A nanobody against a helix-hairpin-helix domain

The starting design is a 122-residue nanobody that sits against a helix-hairpin-helix domain-containing protein from a Gammaproteobacteria bacterium, using both its framework and CDR3. Every structure and outcome here is a computed prediction, and none comes from experiment. Numbering runs sequentially along each chain, not by an antibody scheme.

Target: MKLISQSAVLATFLFSATLNASPVNINTASASDIAKSLSGIGMSKAQQVVKYRQKNGNFQNAADIVLVKGIGSSTYEKNKADILIK

Starting nanobody: QVQLQESGGGLVQAGGSLRLSCAASGRTSSIDQMGWFRQAPGKEREFVAAVSWSGGNTYNADSVKGRFTISRDNAKNTVSLQMNSLKPEDTAVYYCAARVDDDDDNVFTVYWGQGTQVTVSS

Modelled complex:
């Protein structure tokens, strides 16, 4: 019987958030929230995301973030599970 | 402002090759980058490849590296995508995009083509 493993699993879940559970909506979130949520995107790049959607309209696809100045395909691939548009 | 005309789509057998072309017209002097995205039915649009207008650096998505080659002809304001070793999963509408650095606060304006269908059959 694995009573110890249940306790260890519970502690692991409370401490270790799932690897894919840090989503941010790039159409609605503030630059601050984008910068906190996405790796390799600091405040300057997050402000570029907000400026981009103001000028070009809301992102229709998460991959369109590569069109933002300073954000390339490697940064997108690193974050793609966390980039939401809805 | 900038108009994009795609060409070269069609039906091709798996293992085959296809070359897409995209010509830009209008206010093209400030083009920073041109490239290709694609969208398969029921899937989100994904990045495929891009080339910087200055310097000619190219960028490819991992899924197409070694198979797709993007090139540019600045004199004709044209970007081409040579697609080799095509697979059924490459079936999608392919969209040309141009990223333009106009006079706004260091923020690109992006123009999109209407898309061209690529269908890869077994």
């Amino acid at each position: 019987m694995k009573l110890i493993s249940q306790s260890a699993v519970l502690a692991t879940f409370l401490f270790s958030a799932t690897l894919n559970a840090s989503p941010v909506n790039i159409n609605t979130a503030s630059a601050s929230d984008i910068a906190k949520s996405l790796s390799g995107i600091g405040m300057s790049k997050a402000q570029q995301v907000v400026k981009y959607r103001q000028k070009n309209g809301n992102f229709q696809n998460a991959a369109d973030i590569v069109l933002v100045k300073g954000i390339g395909s490697s940064t997108y691939e690193k974050n793609k599970a966390d980039i939401l548009i809805k | 402002q900038v108009q994009l005309q795609e060409s070269g789509g069609g039906l091709v057998q798996a293992g085959g090759s296809l070359r897409l072309s995209c010509a830009a017209s209008g206010r093209t002097s400030s083009i920073d980058q041109m490239g290709w995205f694609r969208q398969a039915p029921g899937k989100e649009r994904e990045f495929v490849a891009a080339v910087s207008w200055s310097g000619g650096n190219t960028y490819n998505a991992d899924s197409v590296k070694g198979r797709f080659t993007i090139s540019r002809d600045n004199a004709k304001n044209t970007v081409s995508l040579q697609m080799n070793s095509l697979k059924p999963e490459d079936t999608a509408v392919y969209y040309c995009a141009a990223r333009v650095d106009d006079d706004d606060d260091n923020v690109f304006t992006v123009y999109w083509g209407q898309g061209t269908q690529v269908t890869v059959s077994s």

In the framework, Phe37, Phe47 and Trp112 cover the target's Val66 and Leu67, while Arg45 meets target Asn61 and forms a salt bridge with Asp64. In CDR3, Val110 nestles against target Tyr52 and Leu67, and the backbones of Phe108 and Val110 hydrogen-bond to target Asn56. Binder Arg99 reaches the backbone of target Val66, and binder Asp102, Val107 and Thr109 gather around target Lys55. This design is the first reference, the best so far, on which each round builds and against which it is judged.

Round 1 makes p.Asp102Glu and p.Phe108Leu, and computationally this binder compares unfavorably with the reference. Asp102 had a salt bridge to target Lys55, and Phe108 lay against target Lys69. Glutamate keeps the charge at longer reach and leucine gives up the flat ring, but the model cannot place the variant reliably, so neither can be singled out.

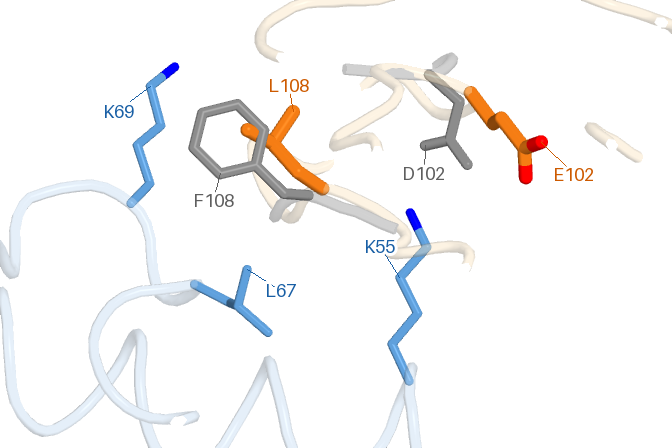
Binder p.Phe108Leu and p.Asp102Glu near target Lys55, Leu67 and Lys69, with old side chains gray, new ones orange and target residues blue. Dashes in these pictures mark polar contacts in a single prediction; the text follows the consensus of the predictions, so the two can differ.

Swap in p.Asp102Asn and p.Val110Asp for round 2 and the prediction is a weaker binder, with no dependable placement. The first removes the charge that paired with target Lys55. The second puts a carboxylate where valine met target Tyr52 and Leu67, and stripping water from a charge in such greasy surroundings is probably costly.

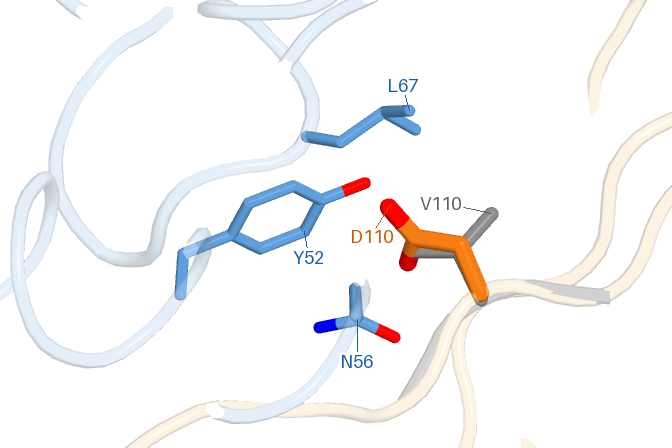
Binder p.Val110Asp, laid onto the earlier design's pose, with target Tyr52, Asn56 and Leu67.

With p.Gln33Leu, p.Ser52Asn and p.Val107Thr in round 3, predicted binding is greatly improved, and all three enter the new reference. In CDR1, Leu33 grazes target Leu67, where glutamine had no steady contact; position 52 in CDR2 has none before or after. Val107 lay across target Lys51, Tyr52 and Lys55, whereas the more polar threonine only brushes this helix.

The neighbors rearrange too. Binder Asp32 gains a salt bridge to target Lys69 as binder Asn106 lets go of it, and Arg99 trades packing against target Leu67 for a hydrogen bond to its backbone. Binder Asp62 comes near the like-charged target Glu77. The gain may lie in this resettling, but no one mutation can claim it.

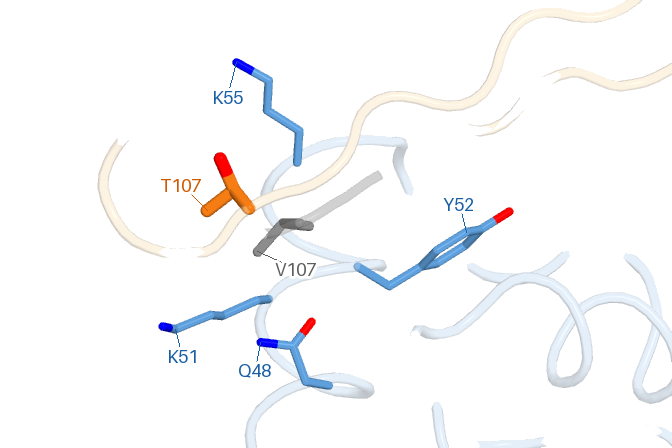
Binder p.Val107Thr with target Gln48, Lys51, Tyr52 and Lys55.

Round 4 brings p.Asp32Asn, p.Asp105Asn and p.Asn106Leu, and the computed comparison is strongly unfavorable. Neutral Asn32 keeps only a glancing contact with target Lys69. The backbone hydrogen bonds from binder 105 to target Lys51 and from 106 to Gln48 also go. Binder Asp101 picks up a salt bridge to Lys69, which apparently does not make up for these losses.

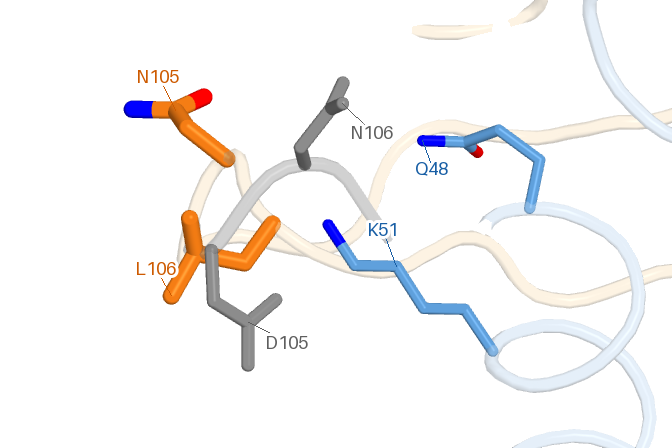
Binder p.Asn106Leu and p.Asp105Asn with target Gln48 and Lys51.

Put in p.Tyr59Ser and p.Asp102Asn for round 5 and the binder is predicted to be stronger, so both are carried into the reference. Tyr59 in CDR2 only skimmed target Ser73, and serine makes no steady contact. Asn102 gives up the salt bridge and stays loosely beside target Lys55. Lost contacts do not explain a gain, but the bridge looks dispensable, which points to Asp110 as the likelier problem in round 2.

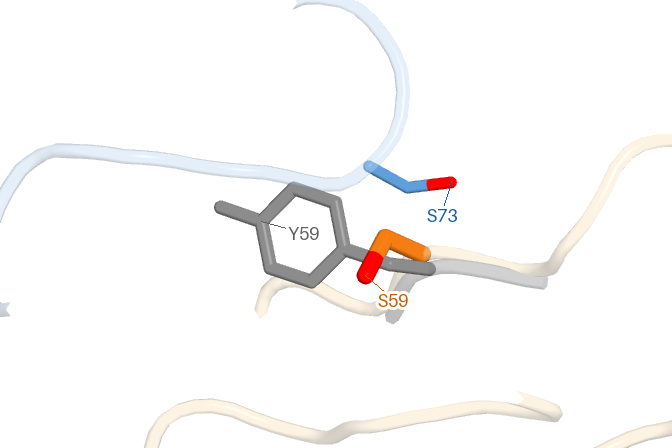
Binder p.Tyr59Ser with target Ser73.

In round 6, p.Asp32Glu and p.Val110Ser would probably compromise binding severely. Glu32 keeps the salt bridge to target Lys69. Ser110 keeps the backbone bond to target Asn56 and adds a hydrogen bond to Tyr52, but no longer covers Leu67, and binder Arg99 loses its bond to that leucine's backbone. A hydroxyl may be poor compensation for valine's nonpolar surface.

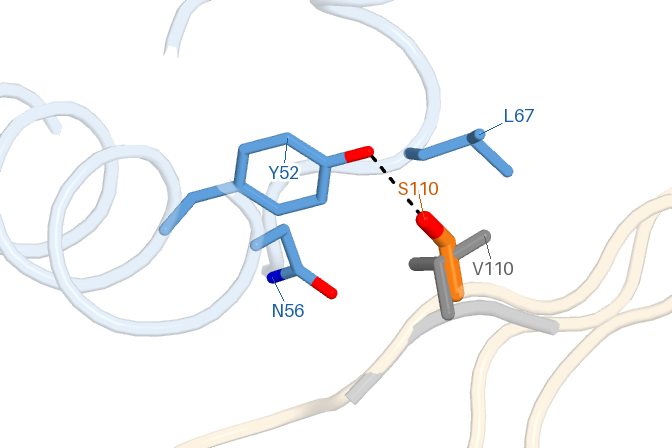
Binder p.Val110Ser with target Tyr52, Asn56 and Leu67.

The round 7 binder, carrying p.Arg99Lys, p.Asp105Ser and p.Asn106Phe, compares very poorly with the reference in the calculation. No trustworthy arrangement emerges. Lysine keeps the charge but lacks the broad guanidinium of Arg99, which bonded to the backbone of target Leu67 and lay against Lys69. The other mutations may disturb the loop whose backbone held target Lys51 and Gln48.

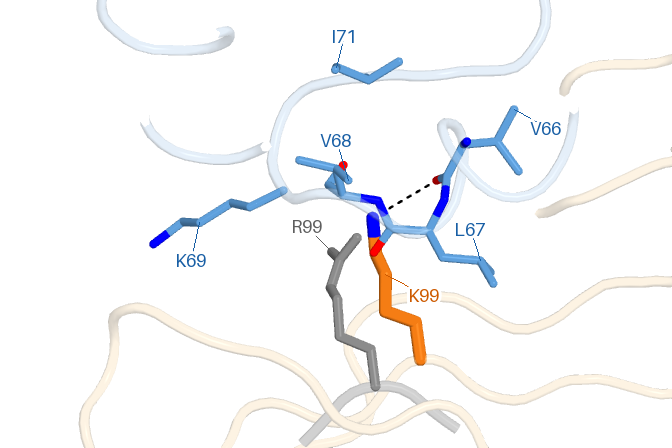
Binder p.Arg99Lys with target Val66, Leu67, Val68, Lys69 and Ile71.

Introduce p.Asp32Pro, p.Asn102Arg and p.Phe108Val in round 8 and the model gives a far weaker binder that it cannot dock with certainty. Proline removes the acid that paired with target Lys69, valine removes the ring beside it, and arginine brings positive charge near target Lys55. Any of these could hurt.

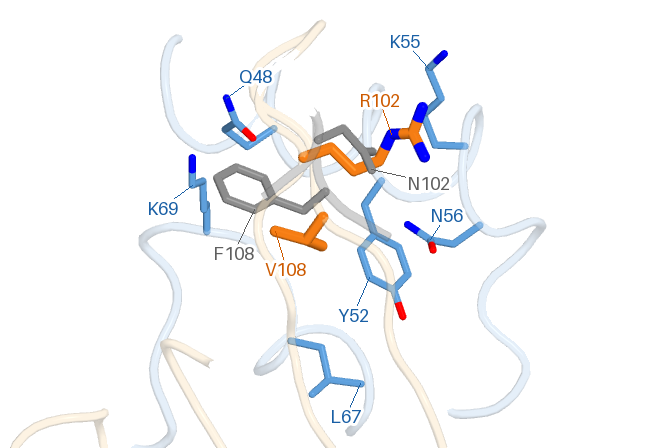
Binder p.Phe108Val and p.Asn102Arg with target Gln48, Tyr52, Lys55, Asn56, Leu67 and Lys69.

With round 9's p.Asp105Thr, p.Asn106Arg and p.Val110Phe, binding is expected to suffer badly, and the geometry is unresolved. The stretch that bonded to target Lys51 and Gln48 turns more positive beside a lysine-rich helix. Phenylalanine is nonpolar like valine, but may be too large for the space by target Tyr52 and Leu67.

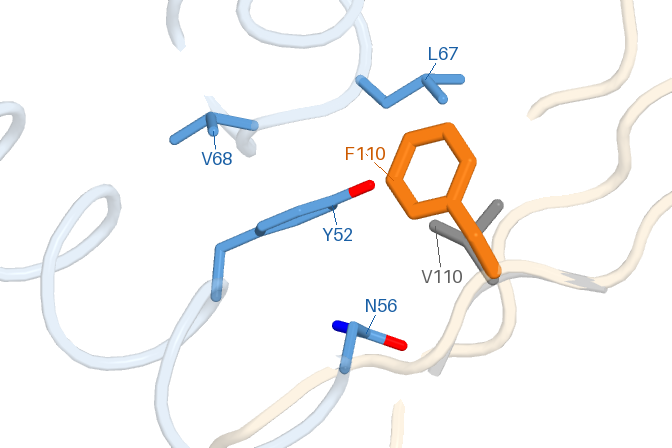
Binder p.Val110Phe, laid onto the earlier design's pose, with target Tyr52, Asn56, Leu67 and Val68.

Round 10 combines p.Arg99Lys and p.Phe108Asn, and computationally falls far short of the reference. The binder shifts, with Lys99 bonding to the backbone of target Val66, Val68 and Ile71, and Asn108 to that of Leu67. However, position 108 loses its bond to target Asn56, binder Asp32 leaves target Lys69, and binder Phe37 and Arg45 lose packing against target Val66 and Asn61. The new hydrogen bonds seem not to repay the displacement.

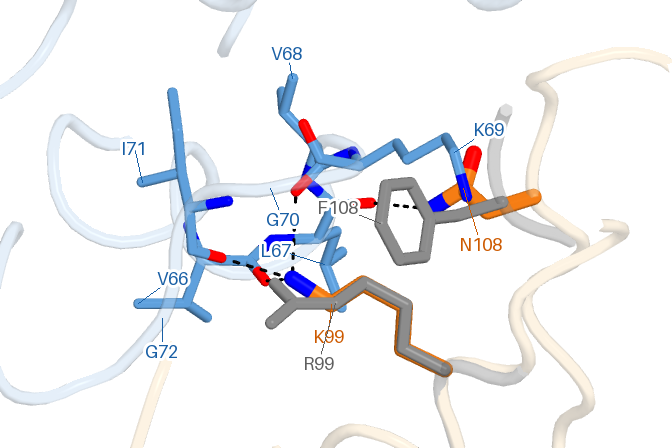
Binder p.Arg99Lys and p.Phe108Asn, with the old binder laid onto the new pose, beside target Val66 through Gly72.

Swap in p.Arg99Gln, p.Asn102Tyr and p.Thr109Ile for round 11 and the predicted binder is much weaker. Gln99 keeps the backbone bond to target Leu67 and removes a like charge from beside Lys69, yet packing against that lysine goes, as does its bridge to binder Asp32. Tyr102 finds no steady partner, while Ile109 presses more firmly on target Lys55 than threonine did. Arginine may offer more in shape than it costs in repulsion.

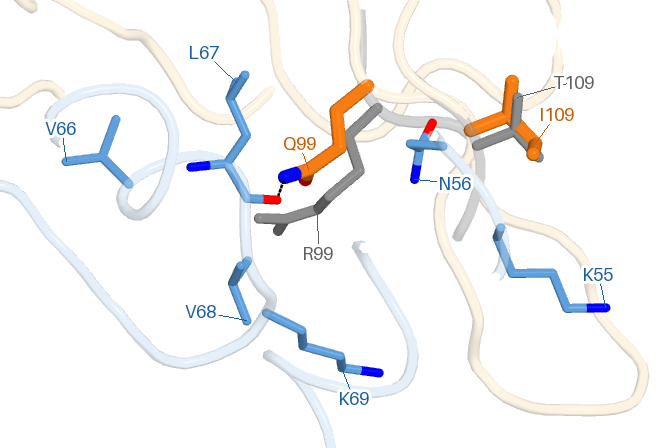
Binder p.Arg99Gln and p.Thr109Ile with target Lys55, Asn56 and Val66 through Lys69.

In round 12, p.Phe108Tyr and p.Val110Lys would probably impair binding greatly, and they leave the model without a firm placement. Both original residues bonded to target Asn56 through their backbones. Tyrosine only adds a hydroxyl to the ring by target Lys69, so the long, charged lysine at the nonpolar Tyr52 and Leu67 patch is the more natural suspect.

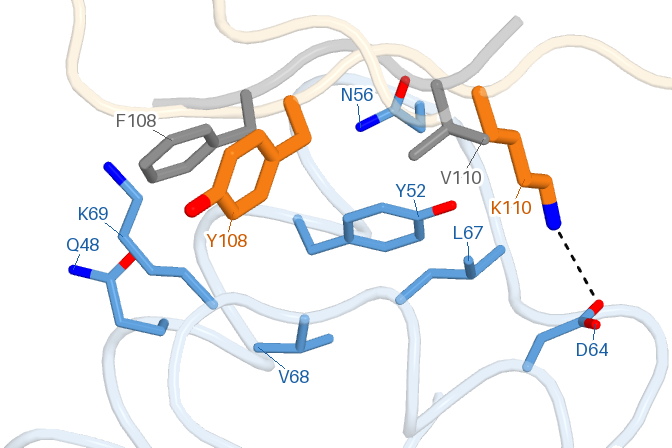
Binder p.Phe108Tyr and p.Val110Lys with target Gln48, Tyr52, Asn56, Asp64 and Leu67 through Lys69.

Carrying p.Arg99Tyr and p.Val110Ser, the round 13 binder is computed to compare very unfavorably. Tyrosine cannot copy arginine's flexible reach to the backbone of target Leu67, and serine offers less to cover its side chain. Both mutations may loosen the hold on the same leucine, though the structure is too uncertain to show it.

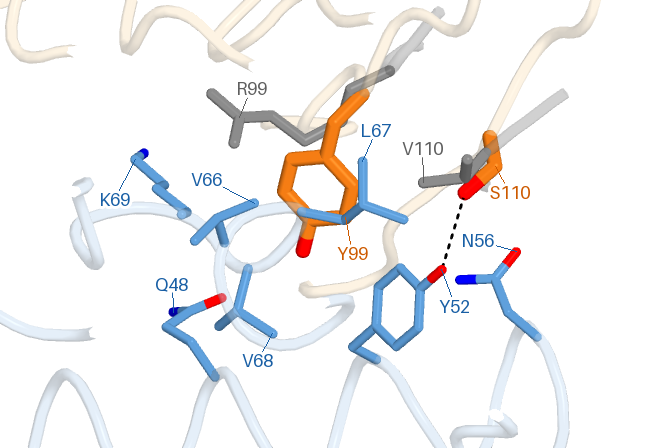
Binder p.Arg99Tyr and p.Val110Ser with target Gln48, Tyr52, Asn56 and Val66 through Lys69.

Make p.Ala97Lys and p.Thr107Val in round 14 and the modelled binder ends up far weaker, with no settled position. Ala97, at the base of CDR3, just reached target Leu67, and lysine may crowd it. Valine restores the starting residue near target Lys51 and Lys55, but the accompanying mutation prevents a clean test of threonine.

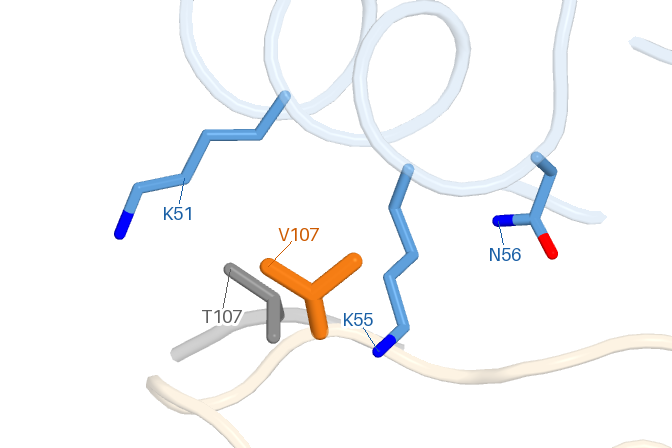
Binder p.Thr107Val with target Lys51, Lys55 and Asn56.

Round 15's p.Asn57Ser, p.Arg99Phe and p.Asn102Asp are expected to damage binding heavily, and no reliable complex results. Asn57 in CDR2 had no steady contact, and Asp102 near target Lys55 was tolerated in earlier references. Suspicion therefore falls on Phe99, whose ring cannot donate a hydrogen bond to the backbone of target Leu67.

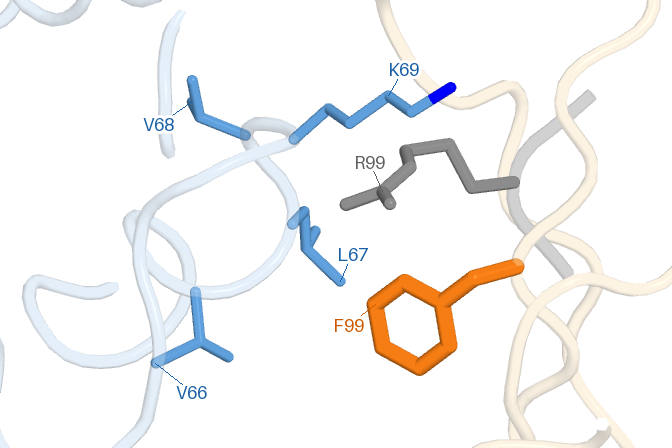
Binder p.Arg99Phe with target Val66 through Lys69.

With p.Asp105Gln and p.Val110Trp, round 16 compares very poorly in the model, and its docking is ambiguous. Glutamine removes an acid from the position that bonded to target Lys51. Tryptophan, like phenylalanine earlier, may overfill valine's place against target Tyr52 and Leu67.

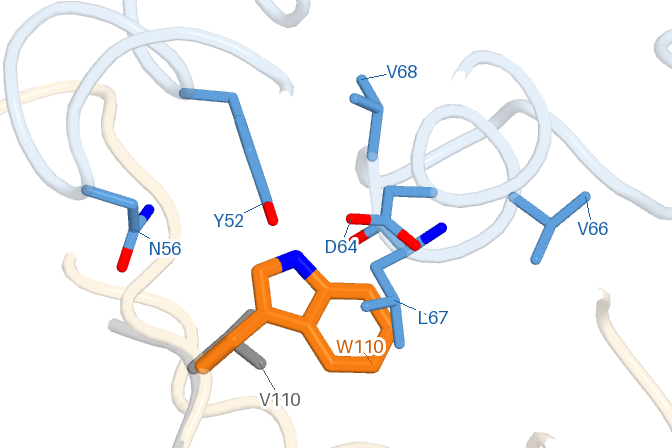
Binder p.Val110Trp, laid onto the earlier design's pose, with target Tyr52, Asn56, Asp64 and Val66 through Val68.

Put in p.Asn102Arg and p.Thr109Val for round 17 and the prediction is a much weaker binder. Arg102 loses asparagine's light contact with target Lys55, and Val109, lacking threonine's hydroxyl, only brushes target Asn56. Binder Asp105 actually gains a salt bridge to Lys55, so the contacts do not explain so large a drop.

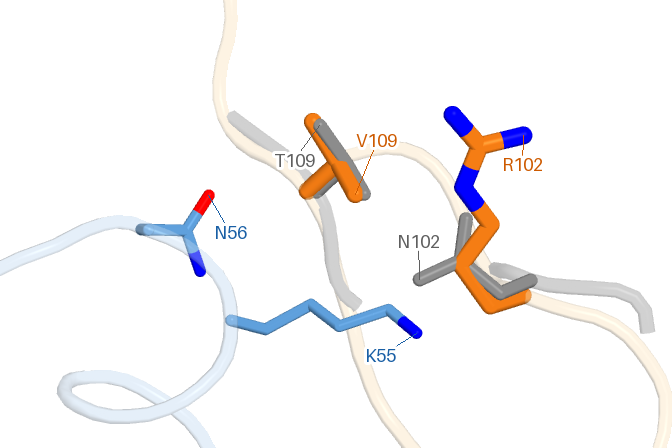
Binder p.Thr109Val and p.Asn102Arg with target Lys55 and Asn56.

In round 18, p.Arg99Pro and p.Thr107Pro would probably compromise binding severely, and the model finds no convincing fit. Arginine's contacts with target Leu67 and Lys69 are presumably beyond proline's reach, while threonine only skimmed target Lys51 and Lys55. Prolines also restrict the backbone and remove amide hydrogens, which may distort CDR3.

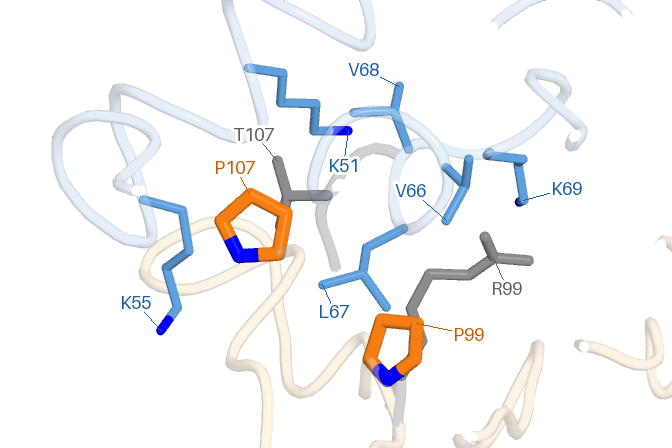
Binder p.Arg99Pro and p.Thr107Pro with target Lys51, Lys55 and Val66 through Lys69.

The best design overall is the round 5 reference, carrying p.Gln33Leu, p.Ser52Asn, p.Tyr59Ser, p.Asp102Asn and p.Val107Thr. It is predicted to bind far better than the start, with a confidently modelled interface.

Final nanobody: QVQLQESGGGLVQAGGSLRLSCAASGRTSSIDLMGWFRQAPGKEREFVAAVNWSGGNTSNADSVKGRFTISRDNAKNTVSLQMNSLKPEDTAVYYCAARVDNDDDNTFTVYWGQGTQVTVSS

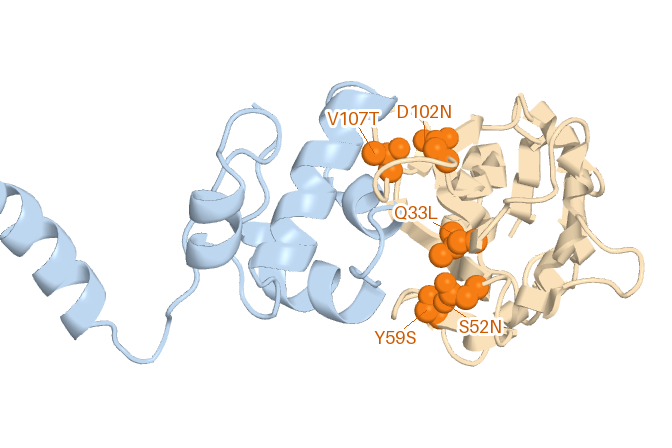
The whole final complex, with the target pale blue, the binder pale orange and side chains that differ from the start as orange spheres.

The predictions favor a binder that covers the target's Val66 and Leu67 with the framework aromatics Phe37, Phe47 and Trp112, with Arg45 paired to target Asp64. These were never mutated, so their case rests on contacts alone. Around target Lys69, the favored binder residues are an acid, Asp32, the ring of Phe108, and Arg99, which also bonds to the backbone of target Leu67. Position 110 appears to need a compact nonpolar side chain, valine, against target Tyr52 and Leu67. The CDR3 backbone should stay placed to bond with target Gln48, Lys51 and Asn56, and the preferred loop has small polar residues at 102, 105, 106, 107 and 109.

The predictions argue against charged, polar or bulky replacements at 110, replacing Arg99 or Phe108, and adding positive charge or prolines to CDR3. Because mutations always came in combination, these preferences are inferences. An extra salt bridge or hydrogen bond is no guarantee of better predicted binding, particularly if it comes at the expense of the fit around target Leu67 and Lys69.